Tuning a nanobody against a DUF6572 protein

The target is a DUF6572 domain-containing protein from Xanthomonadaceae: MSEFDLDNKHPIPDLGVIDVNSVKKDAGAELHIVIATPLQADERSLERLIRKIEAYLGYIQSDEYSRQCGTPSASTTRIVVDIHPESDRMAFELLSRSRDWVTDNGATLVVAPLDLTPLQ

The starting binder is a nanobody of 122 residues: QVQLVESGGGSVQPGESLRLSCQASGRDSNISSMAWYRQAPGKQRELVARIHPIGYAFYGDSAWGRFTISRDNTRNTVYLQMTSLNVEDTAVYYCNGEQYRGDGRPYLEDYWGRGTQVTVSS

Backbone model:
Amino acid sequence: MSEFDLDNKHPIPDLGVIDVNSVKKDAGAELHIVIATPLQADERSLERLIRKIEAYLGYIQSDEYSRQCGTPSASTTRIVVDIHPESDRMAFELLSRSRDWVTDNGATLVVAPLDLTPLQ
Amino acid sequence: QVQLVESGGGSVQPGESLRLSCQASGRDSNISSMAWYRQAPGKQRELVARIHPIGYAFYGDSAWGRFTISRDNTRNTVYLQMTSLNVEDTAVYYCNGEQYRGDGRPYLEDYWGRGTQVTVSS
């Protein structure tokens, strides 16, 4: 895991950052994982997805997160996966299987397929 | 600080089995993924198997379907069941664990055990 934290060509390019952090004062946050290109079902890609979620769970258990967000709870901390809709079905299955794990670690997992509707 | 303690290593003959165990302990042992690596004399350390909290396991080429990784999340313990051992499996086997770190960036920090020797010889 640590030796593959950065891969700029991969749909999950950086395992060491929060892609988008929308802090709600004293009420938690929405923490976005952004997967802007289709995620495939190869083992490396599925492992990178799991590791990205693990890193987010580590962040929400940190003193930094608590200082930003007061006393957050699993219902007020959301990990939102903004995922390309053409991603492999196994990626969506893995996310579905991860819901209880994420809840047990202090957040709510939200799967949000990206809207690819062309601009008019 | 996290401490990883391996056990179960030893000397066996070709074709036999061994089960390795590794327990994570420490005041803040909040471990995410756990893994087994090995290093044979004159070779680079290589991944044998990794298992994540949701139970997904990933195997390195050296395992060839002969090894099974499992974990007990309530005890922060990982196991490696090795079967059909051959002389090329002789190595020091290292337990690896990743702990959440939140000191300004979201990342996982690696922790390593001291290793346990597995020797396969007739």

Residues are numbered sequentially along each chain, without an antibody numbering scheme. The site is mostly helical. It includes the target's charged Glu47, Arg51 and Glu54, a hydrophobic patch formed by Ile50, Leu94 and Trp101, and a loop running through Gly16, Val17 and Ile18. The binder's CDR1 loop meets target Glu54, CDR2 spans the charged residues and the patch, and CDR3 reaches from target Arg51 to the Gly16 loop.

Every structure here, like every gain, loss or tie, is computed rather than measured. Each mutant is made from and compared with the working design, the best one so far.

Gain, loss or no change from mutating the binder's tyrosine 100 to glutamine? A large predicted loss. In CDR3, Tyr100 lies against target Glu54, Leu57, Gly58 and Gln61. Glutamine can form hydrogen bonds but probably cannot replace the broad face of the ring. The mutant cannot be placed reliably on the target, so its contacts are unknown.

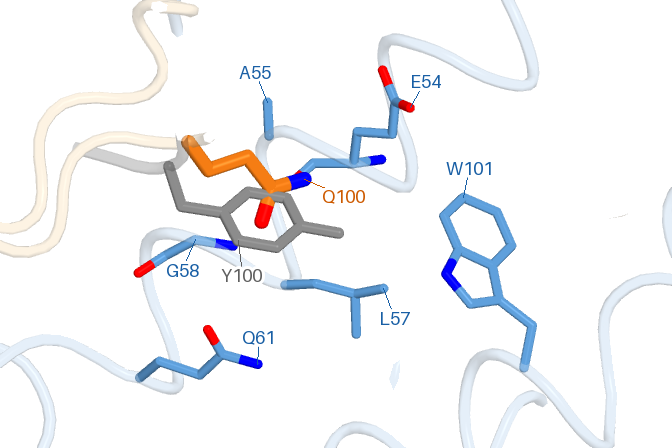
Tyrosine 100 (gray) to glutamine (orange), with target residues including Glu54, Leu57 and Gln61 in blue. These views use one predicted model apiece and draw its polar contacts as dashes; the text goes by what most predictions agree on, which may be fewer bonds.

Does leucine 108 to aspartate strengthen binding to the target? No, predicted binding gets weaker. The binder's Leu108, also in CDR3, rests on target Glu54. No dependable binding geometry emerges for the mutant, but a negative charge next to that glutamate would plausibly be repelled.

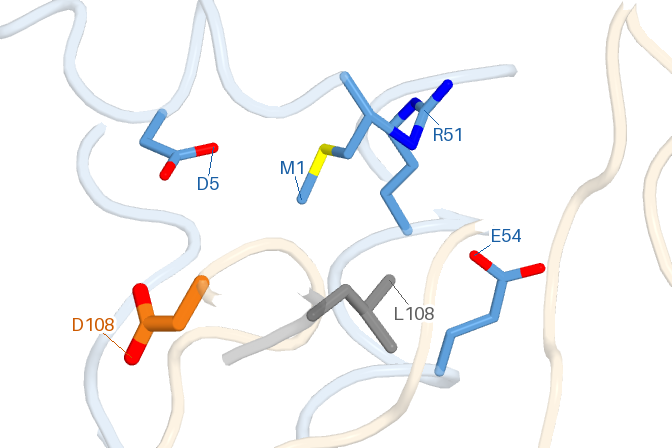
Leucine 108 to aspartate, overlaid on the earlier design's pose, with target Arg51 and Glu54.

How does tyrosine 100 to serine affect affinity? Predicted affinity decreases sharply. Serine keeps a hydroxyl but is probably too short to cover the target helix from Glu54 to Gln61 as the ring does. Where this mutant would sit is uncertain.

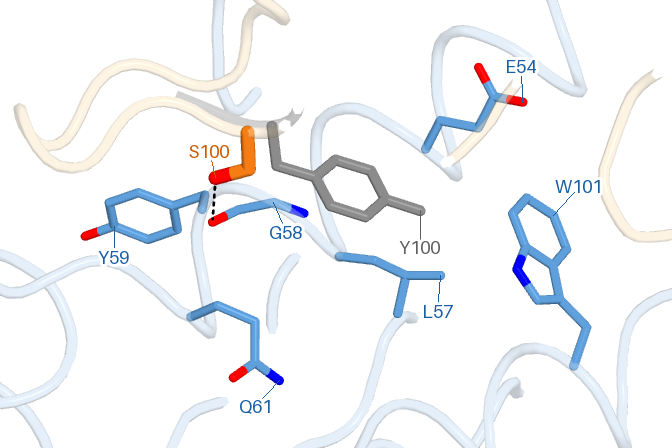
Tyrosine 100 to serine, with target Glu54, Leu57, Gly58 and Gln61.

Is tyrosine 100 to aspartate a gain, a loss or neither? A large computed loss, again without a trustworthy pose. The mutation removes the ring that lies along the target helix and may also bring a like charge close to target Glu54.

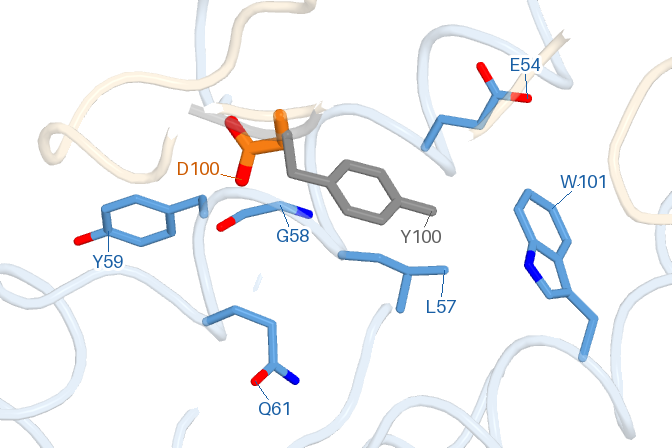
Tyrosine 100 to aspartate, with target Glu54, Leu57 and Gln61.

Does isoleucine 54 to alanine make binding stronger? No, modelled binding stays about the same, and the mutation is not kept. In CDR2, Ile54 touches target Ile50 and Trp101, whereas alanine touches Ser98. Elsewhere, binder Tyr107 gains contact with target Ser62, and binder His52 loses its hydrogen bond to target Glu47. These changes may roughly cancel.

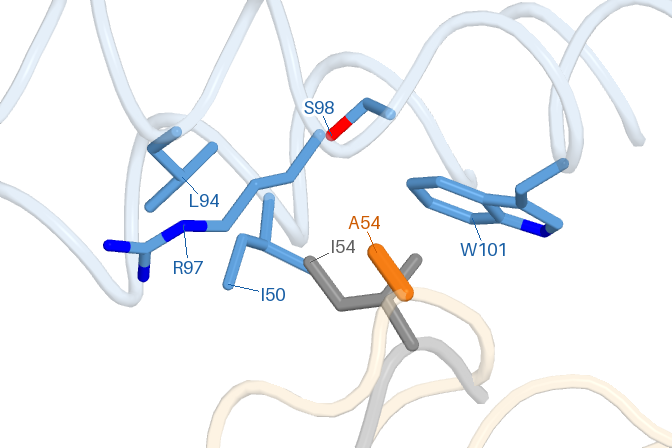
Isoleucine 54 to alanine, with target Ile50, Ser98 and Trp101.

What does glutamate 98 to proline do to affinity? Computed affinity decreases. The binder's Glu98, in CDR3, forms a salt bridge with target Arg51, although it also sits near the like charge of Glu54. Proline only grazes that glutamate, and binder His52 loses its hydrogen bond to it. Losing these polar links seems to outweigh any relief from repulsion.

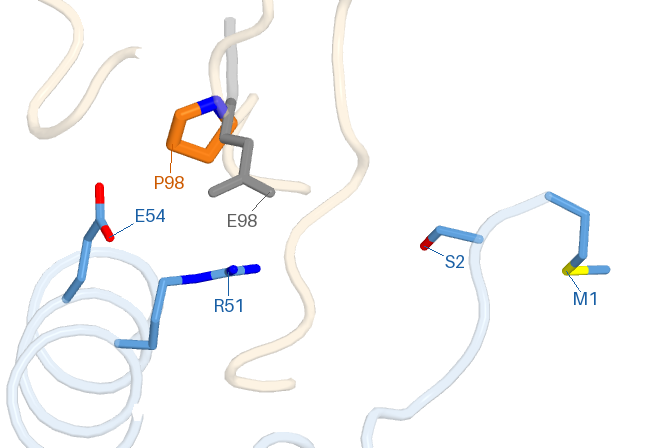
Glutamate 98 to proline, with target Arg51 and Glu54.

Gain, loss or no change from serine 32 to arginine? A large loss is predicted. Ser32, in CDR1, lies against target Glu54 and hydrogen-bonds to it. Arginine offers a complementary charge, yet the mutant has no convincing position on the target. The long side chain may simply lack room.

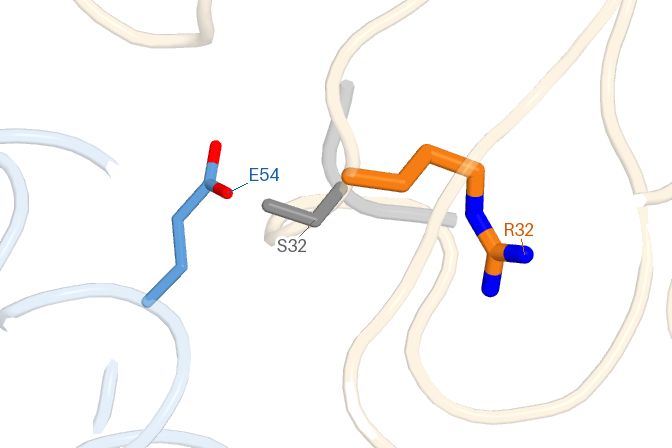
Serine 32 to arginine, with target Glu54.

Does arginine 50 to threonine strengthen binding? No, predicted binding is about the same, so the starting sequence remains the working design. Arg50, in CDR2, forms a salt bridge with target Glu47 but lies close to the target's positive Arg51. Threonine makes no lasting contact, so an attraction and a repulsion probably disappear together.

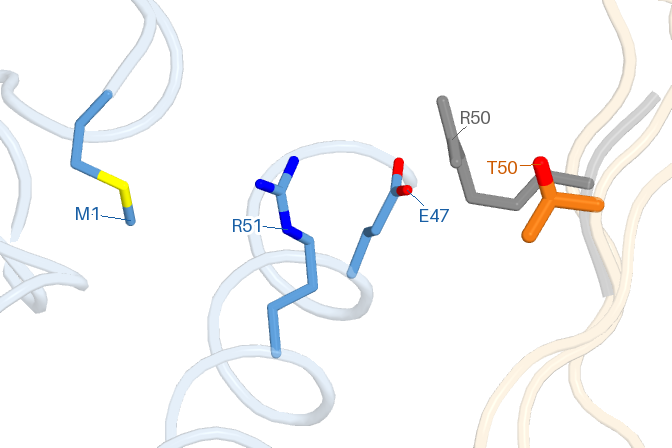
Arginine 50 to threonine, with target Glu47 and Arg51.

What is the effect of proline 106 to isoleucine on affinity? Predicted affinity increases greatly, and this mutant becomes the working design. Pro106, in CDR3, sits against target Gly16, Val17, Ile18 and Ala55. Isoleucine exchanges the Val17 contact for Tyr59 and adds a backbone-to-backbone hydrogen bond with Gly16. Proline has no amide hydrogen to donate, so replacing it plausibly lets the two loops pair while keeping a hydrophobic side chain.

The rest of the interface shifts too. Binder Tyr100 gains a hydrogen bond to target Arg51 and trades contact with Gly58 for Ala55, while binder Arg105 reaches target Gly16. The hydrogen bond from binder Ser32 to target Glu54 is lost.

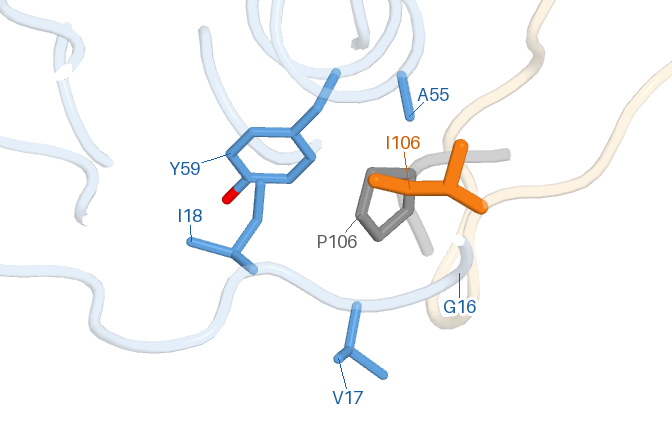
Proline 106 to isoleucine, with target Gly16, Val17, Ile18, Ala55 and Tyr59.

Does isoleucine 54 to valine bring a gain, a loss or no change? A predicted gain, and valine joins Ile106 in the working design. The shorter side chain keeps target Ile50 and Trp101 and touches Ser98 in place of Leu94. Binder Ser32 regains its hydrogen bond to target Glu54, though it packs there less closely. Binder Arg50 pairs with target Glu47, and binder Tyr56 reaches target Arg97. Removing one carbon may let these neighbors settle while the patch stays covered.

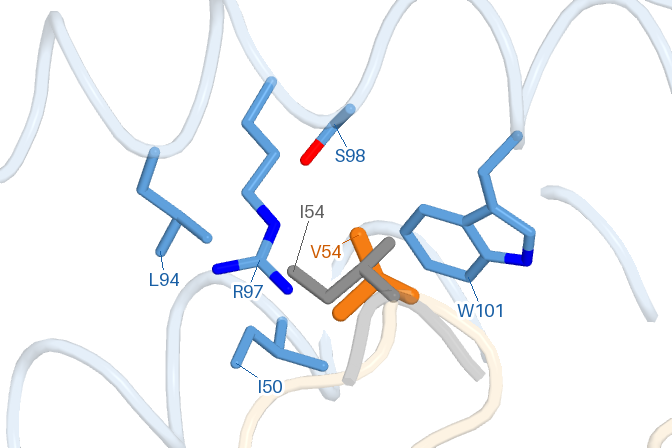
Isoleucine 54 to valine, with target Ile50, Leu94, Ser98 and Trp101.

Does tyrosine 100 to tryptophan tighten binding? No, modelled binding weakens. In the working design, Tyr100 contacts target Phe4, Glu54 and Ala55 and hydrogen-bonds to Arg51 and Glu54. Tryptophan lies against target Leu15, Arg51, Glu54 and Ala55 but makes neither bond. This suggests that the position benefits from both a ring and a well-placed hydroxyl.

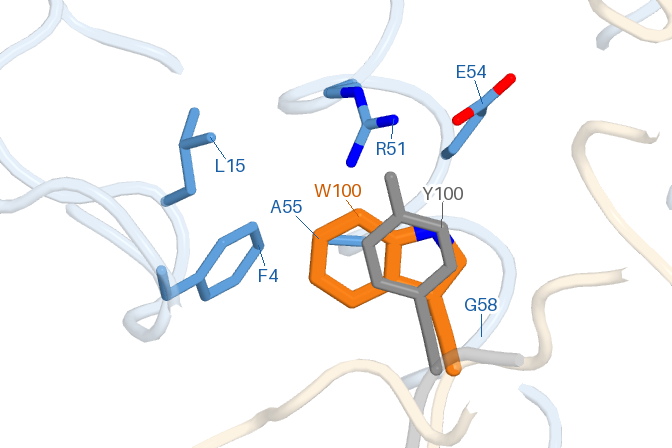
Tyrosine 100 to tryptophan, with target Phe4, Leu15, Arg51 and Glu54.

How does affinity respond to histidine 52 to tyrosine? It is predicted to fall steeply. His52, in CDR2, hydrogen-bonds to both Glu47 and Glu54 of the target and also touches Ile50 and Arg51. Tyrosine contacts the same four residues but bonds to Glu47 and Arg51, and binder Arg50 loses its salt bridge. The compact histidine ring appears better suited to linking the two glutamates.

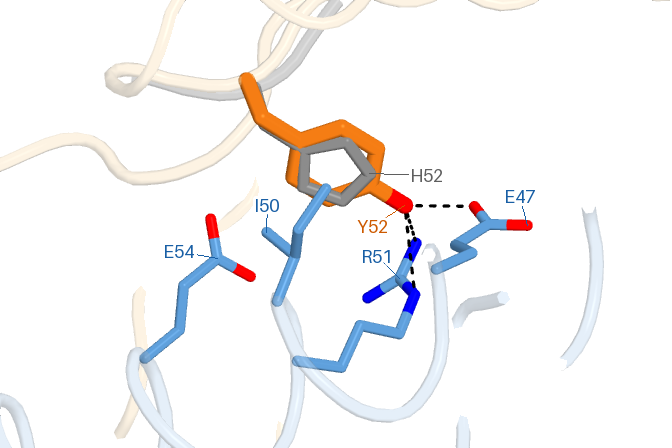
Histidine 52 to tyrosine, with target Glu47, Ile50, Arg51 and Glu54.

Gain, loss or no change from serine 32 to methionine? A computed loss. Methionine gives up serine's hydrogen bond to target Glu54 and finds no stable partner. The binder also loses the Arg50 salt bridge and the contacts of Tyr56 with target Arg97 and Tyr100 with target Phe4. A long nonpolar side chain seems ill suited to this polar spot.

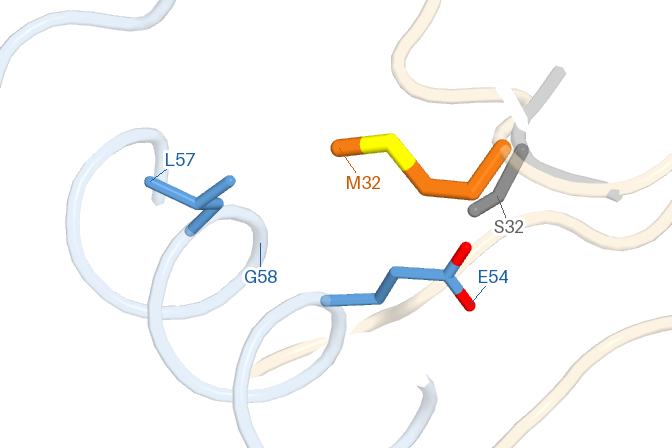
Serine 32 to methionine, with target Glu54, Leu57 and Gly58.

Does phenylalanine 58 to valine strengthen binding? No, binding is expected to stay about the same, and phenylalanine is retained. Phe58, in CDR2, touches target Glu43, Glu47 and Ile50, and valine keeps the first two. Binder Tyr56 shifts from target Leu94 and Arg97 to Leu46 and Glu47, which may compensate for the missing ring.

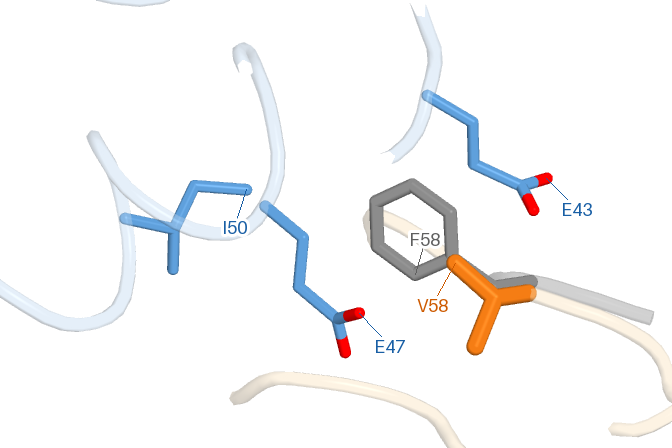
Phenylalanine 58 to valine, with target Glu43, Glu47 and Ile50.

What happens to affinity with histidine 52 to threonine? Computed affinity decreases greatly. Threonine touches only target Ile50, losing both of histidine's bonds to the glutamates. Binder Ser33 picks up a hydrogen bond to target Glu54, but binder Glu98 now sits near that same negative charge. Threonine is probably too short to span the gap that histidine bridges.

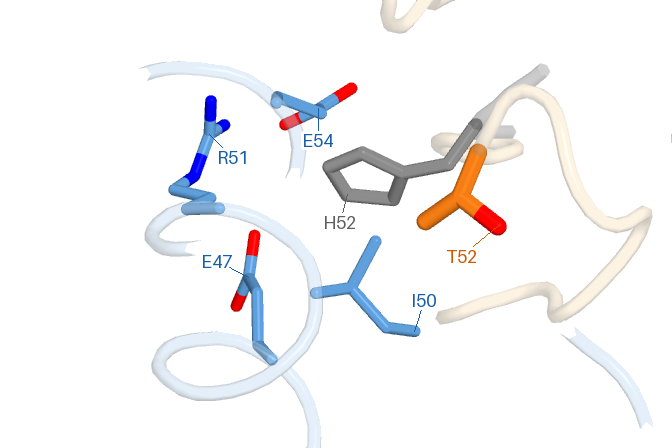
Histidine 52 to threonine, with target Glu47, Ile50, Arg51 and Glu54.

Is tyrosine 100 to asparagine a gain, a loss or neither? A large predicted loss, with no reliable arrangement of the complex. The small amide presumably cannot reproduce tyrosine's packing against target Phe4 and Ala55 together with its hydrogen bonds to Arg51 and Glu54.

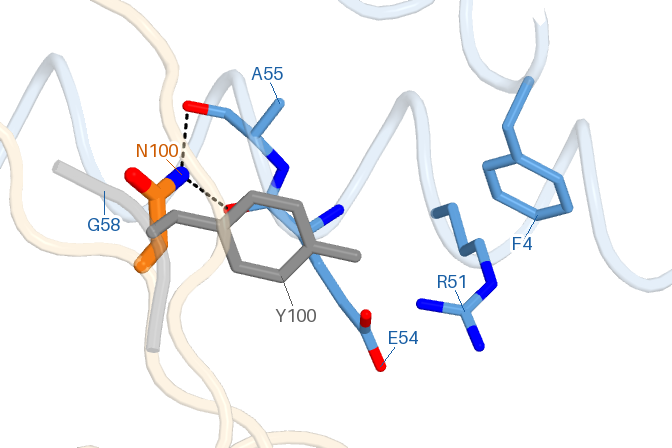
Tyrosine 100 to asparagine, with target Phe4, Arg51, Glu54 and Ala55.

Does serine 32 to proline make binding stronger? No, predicted binding gets much weaker. Proline touches target Glu54 but cannot donate serine's hydrogen bond. The binder's Arg50 salt bridge also goes, as does the packing of His52 against target Glu54 and of Val54 against target Ile50. A rigid residue in CDR1 may disturb how CDR2 sits.

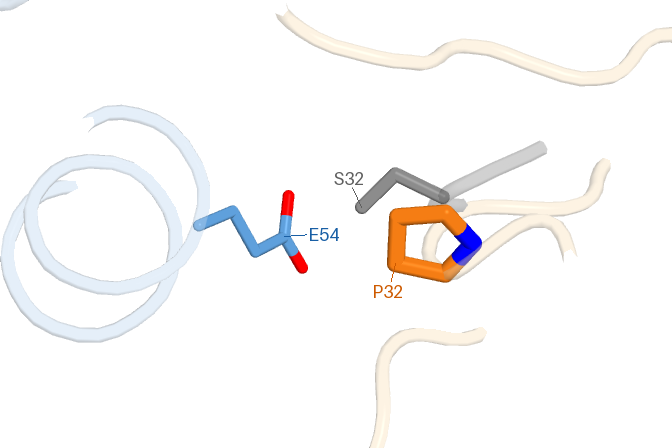
Serine 32 to proline, with target Glu54.

How does valine 54 to phenylalanine affect affinity? Modelled affinity decreases, so valine stays. Both side chains touch target Ile50, Ser98 and Trp101, so the contacts do not explain the difference. The bulkier ring may fit the patch less comfortably.

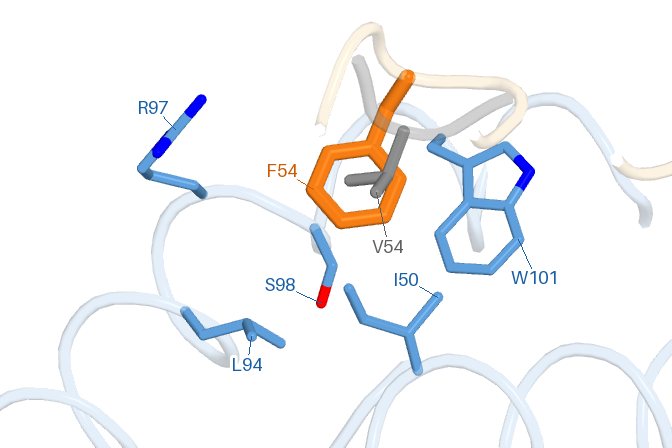
Valine 54 to phenylalanine, with target Ile50, Ser98 and Trp101.

The best design overall carries proline 106 to isoleucine and isoleucine 54 to valine. Its interface is modelled with confidence, and it is predicted to bind far better than the starting nanobody.

Its sequence is: QVQLVESGGGSVQPGESLRLSCQASGRDSNISSMAWYRQAPGKQRELVARIHPVGYAFYGDSAWGRFTISRDNTRNTVYLQMTSLNVEDTAVYYCNGEQYRGDGRIYLEDYWGRGTQVTVSS

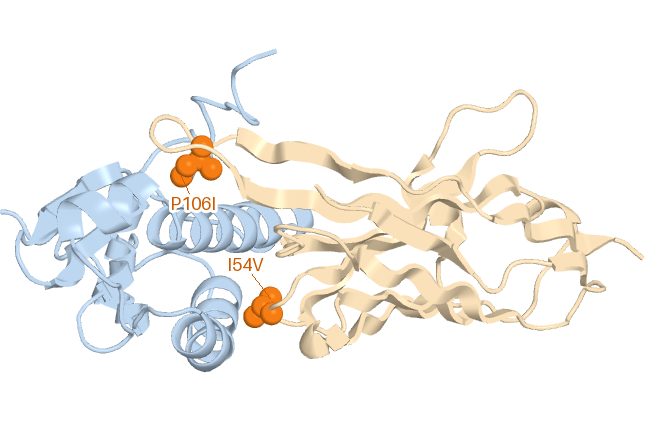
The final complex, with the target pale blue, the binder pale orange and the mutated Val54 and Ile106 side chains as orange spheres.

Against this target, the predictions favor a binder that meets Glu47, Arg51 and Glu54 with precisely sized polar groups. On the binder, that means histidine at 52 to link the two glutamates, tyrosine at 100 for its ring and hydrogen bonds, a small serine at 32 beside target Glu54, and glutamate at 98 to pair with target Arg51.

Around that center, they favor isoleucine at binder position 106, where a hydrophobic side chain comes with a backbone able to bond to target Gly16, and a compact valine at 54 against target Ile50 and Trp101. Binder positions 50 and 58 are more forgiving, accepting threonine and valine respectively with little predicted change. The predictions argue against smaller polar residues or tryptophan at 100, tyrosine or threonine at 52, long side chains or proline at 32, proline at 98, a bulky ring at 54, and aspartate in place of leucine at 108.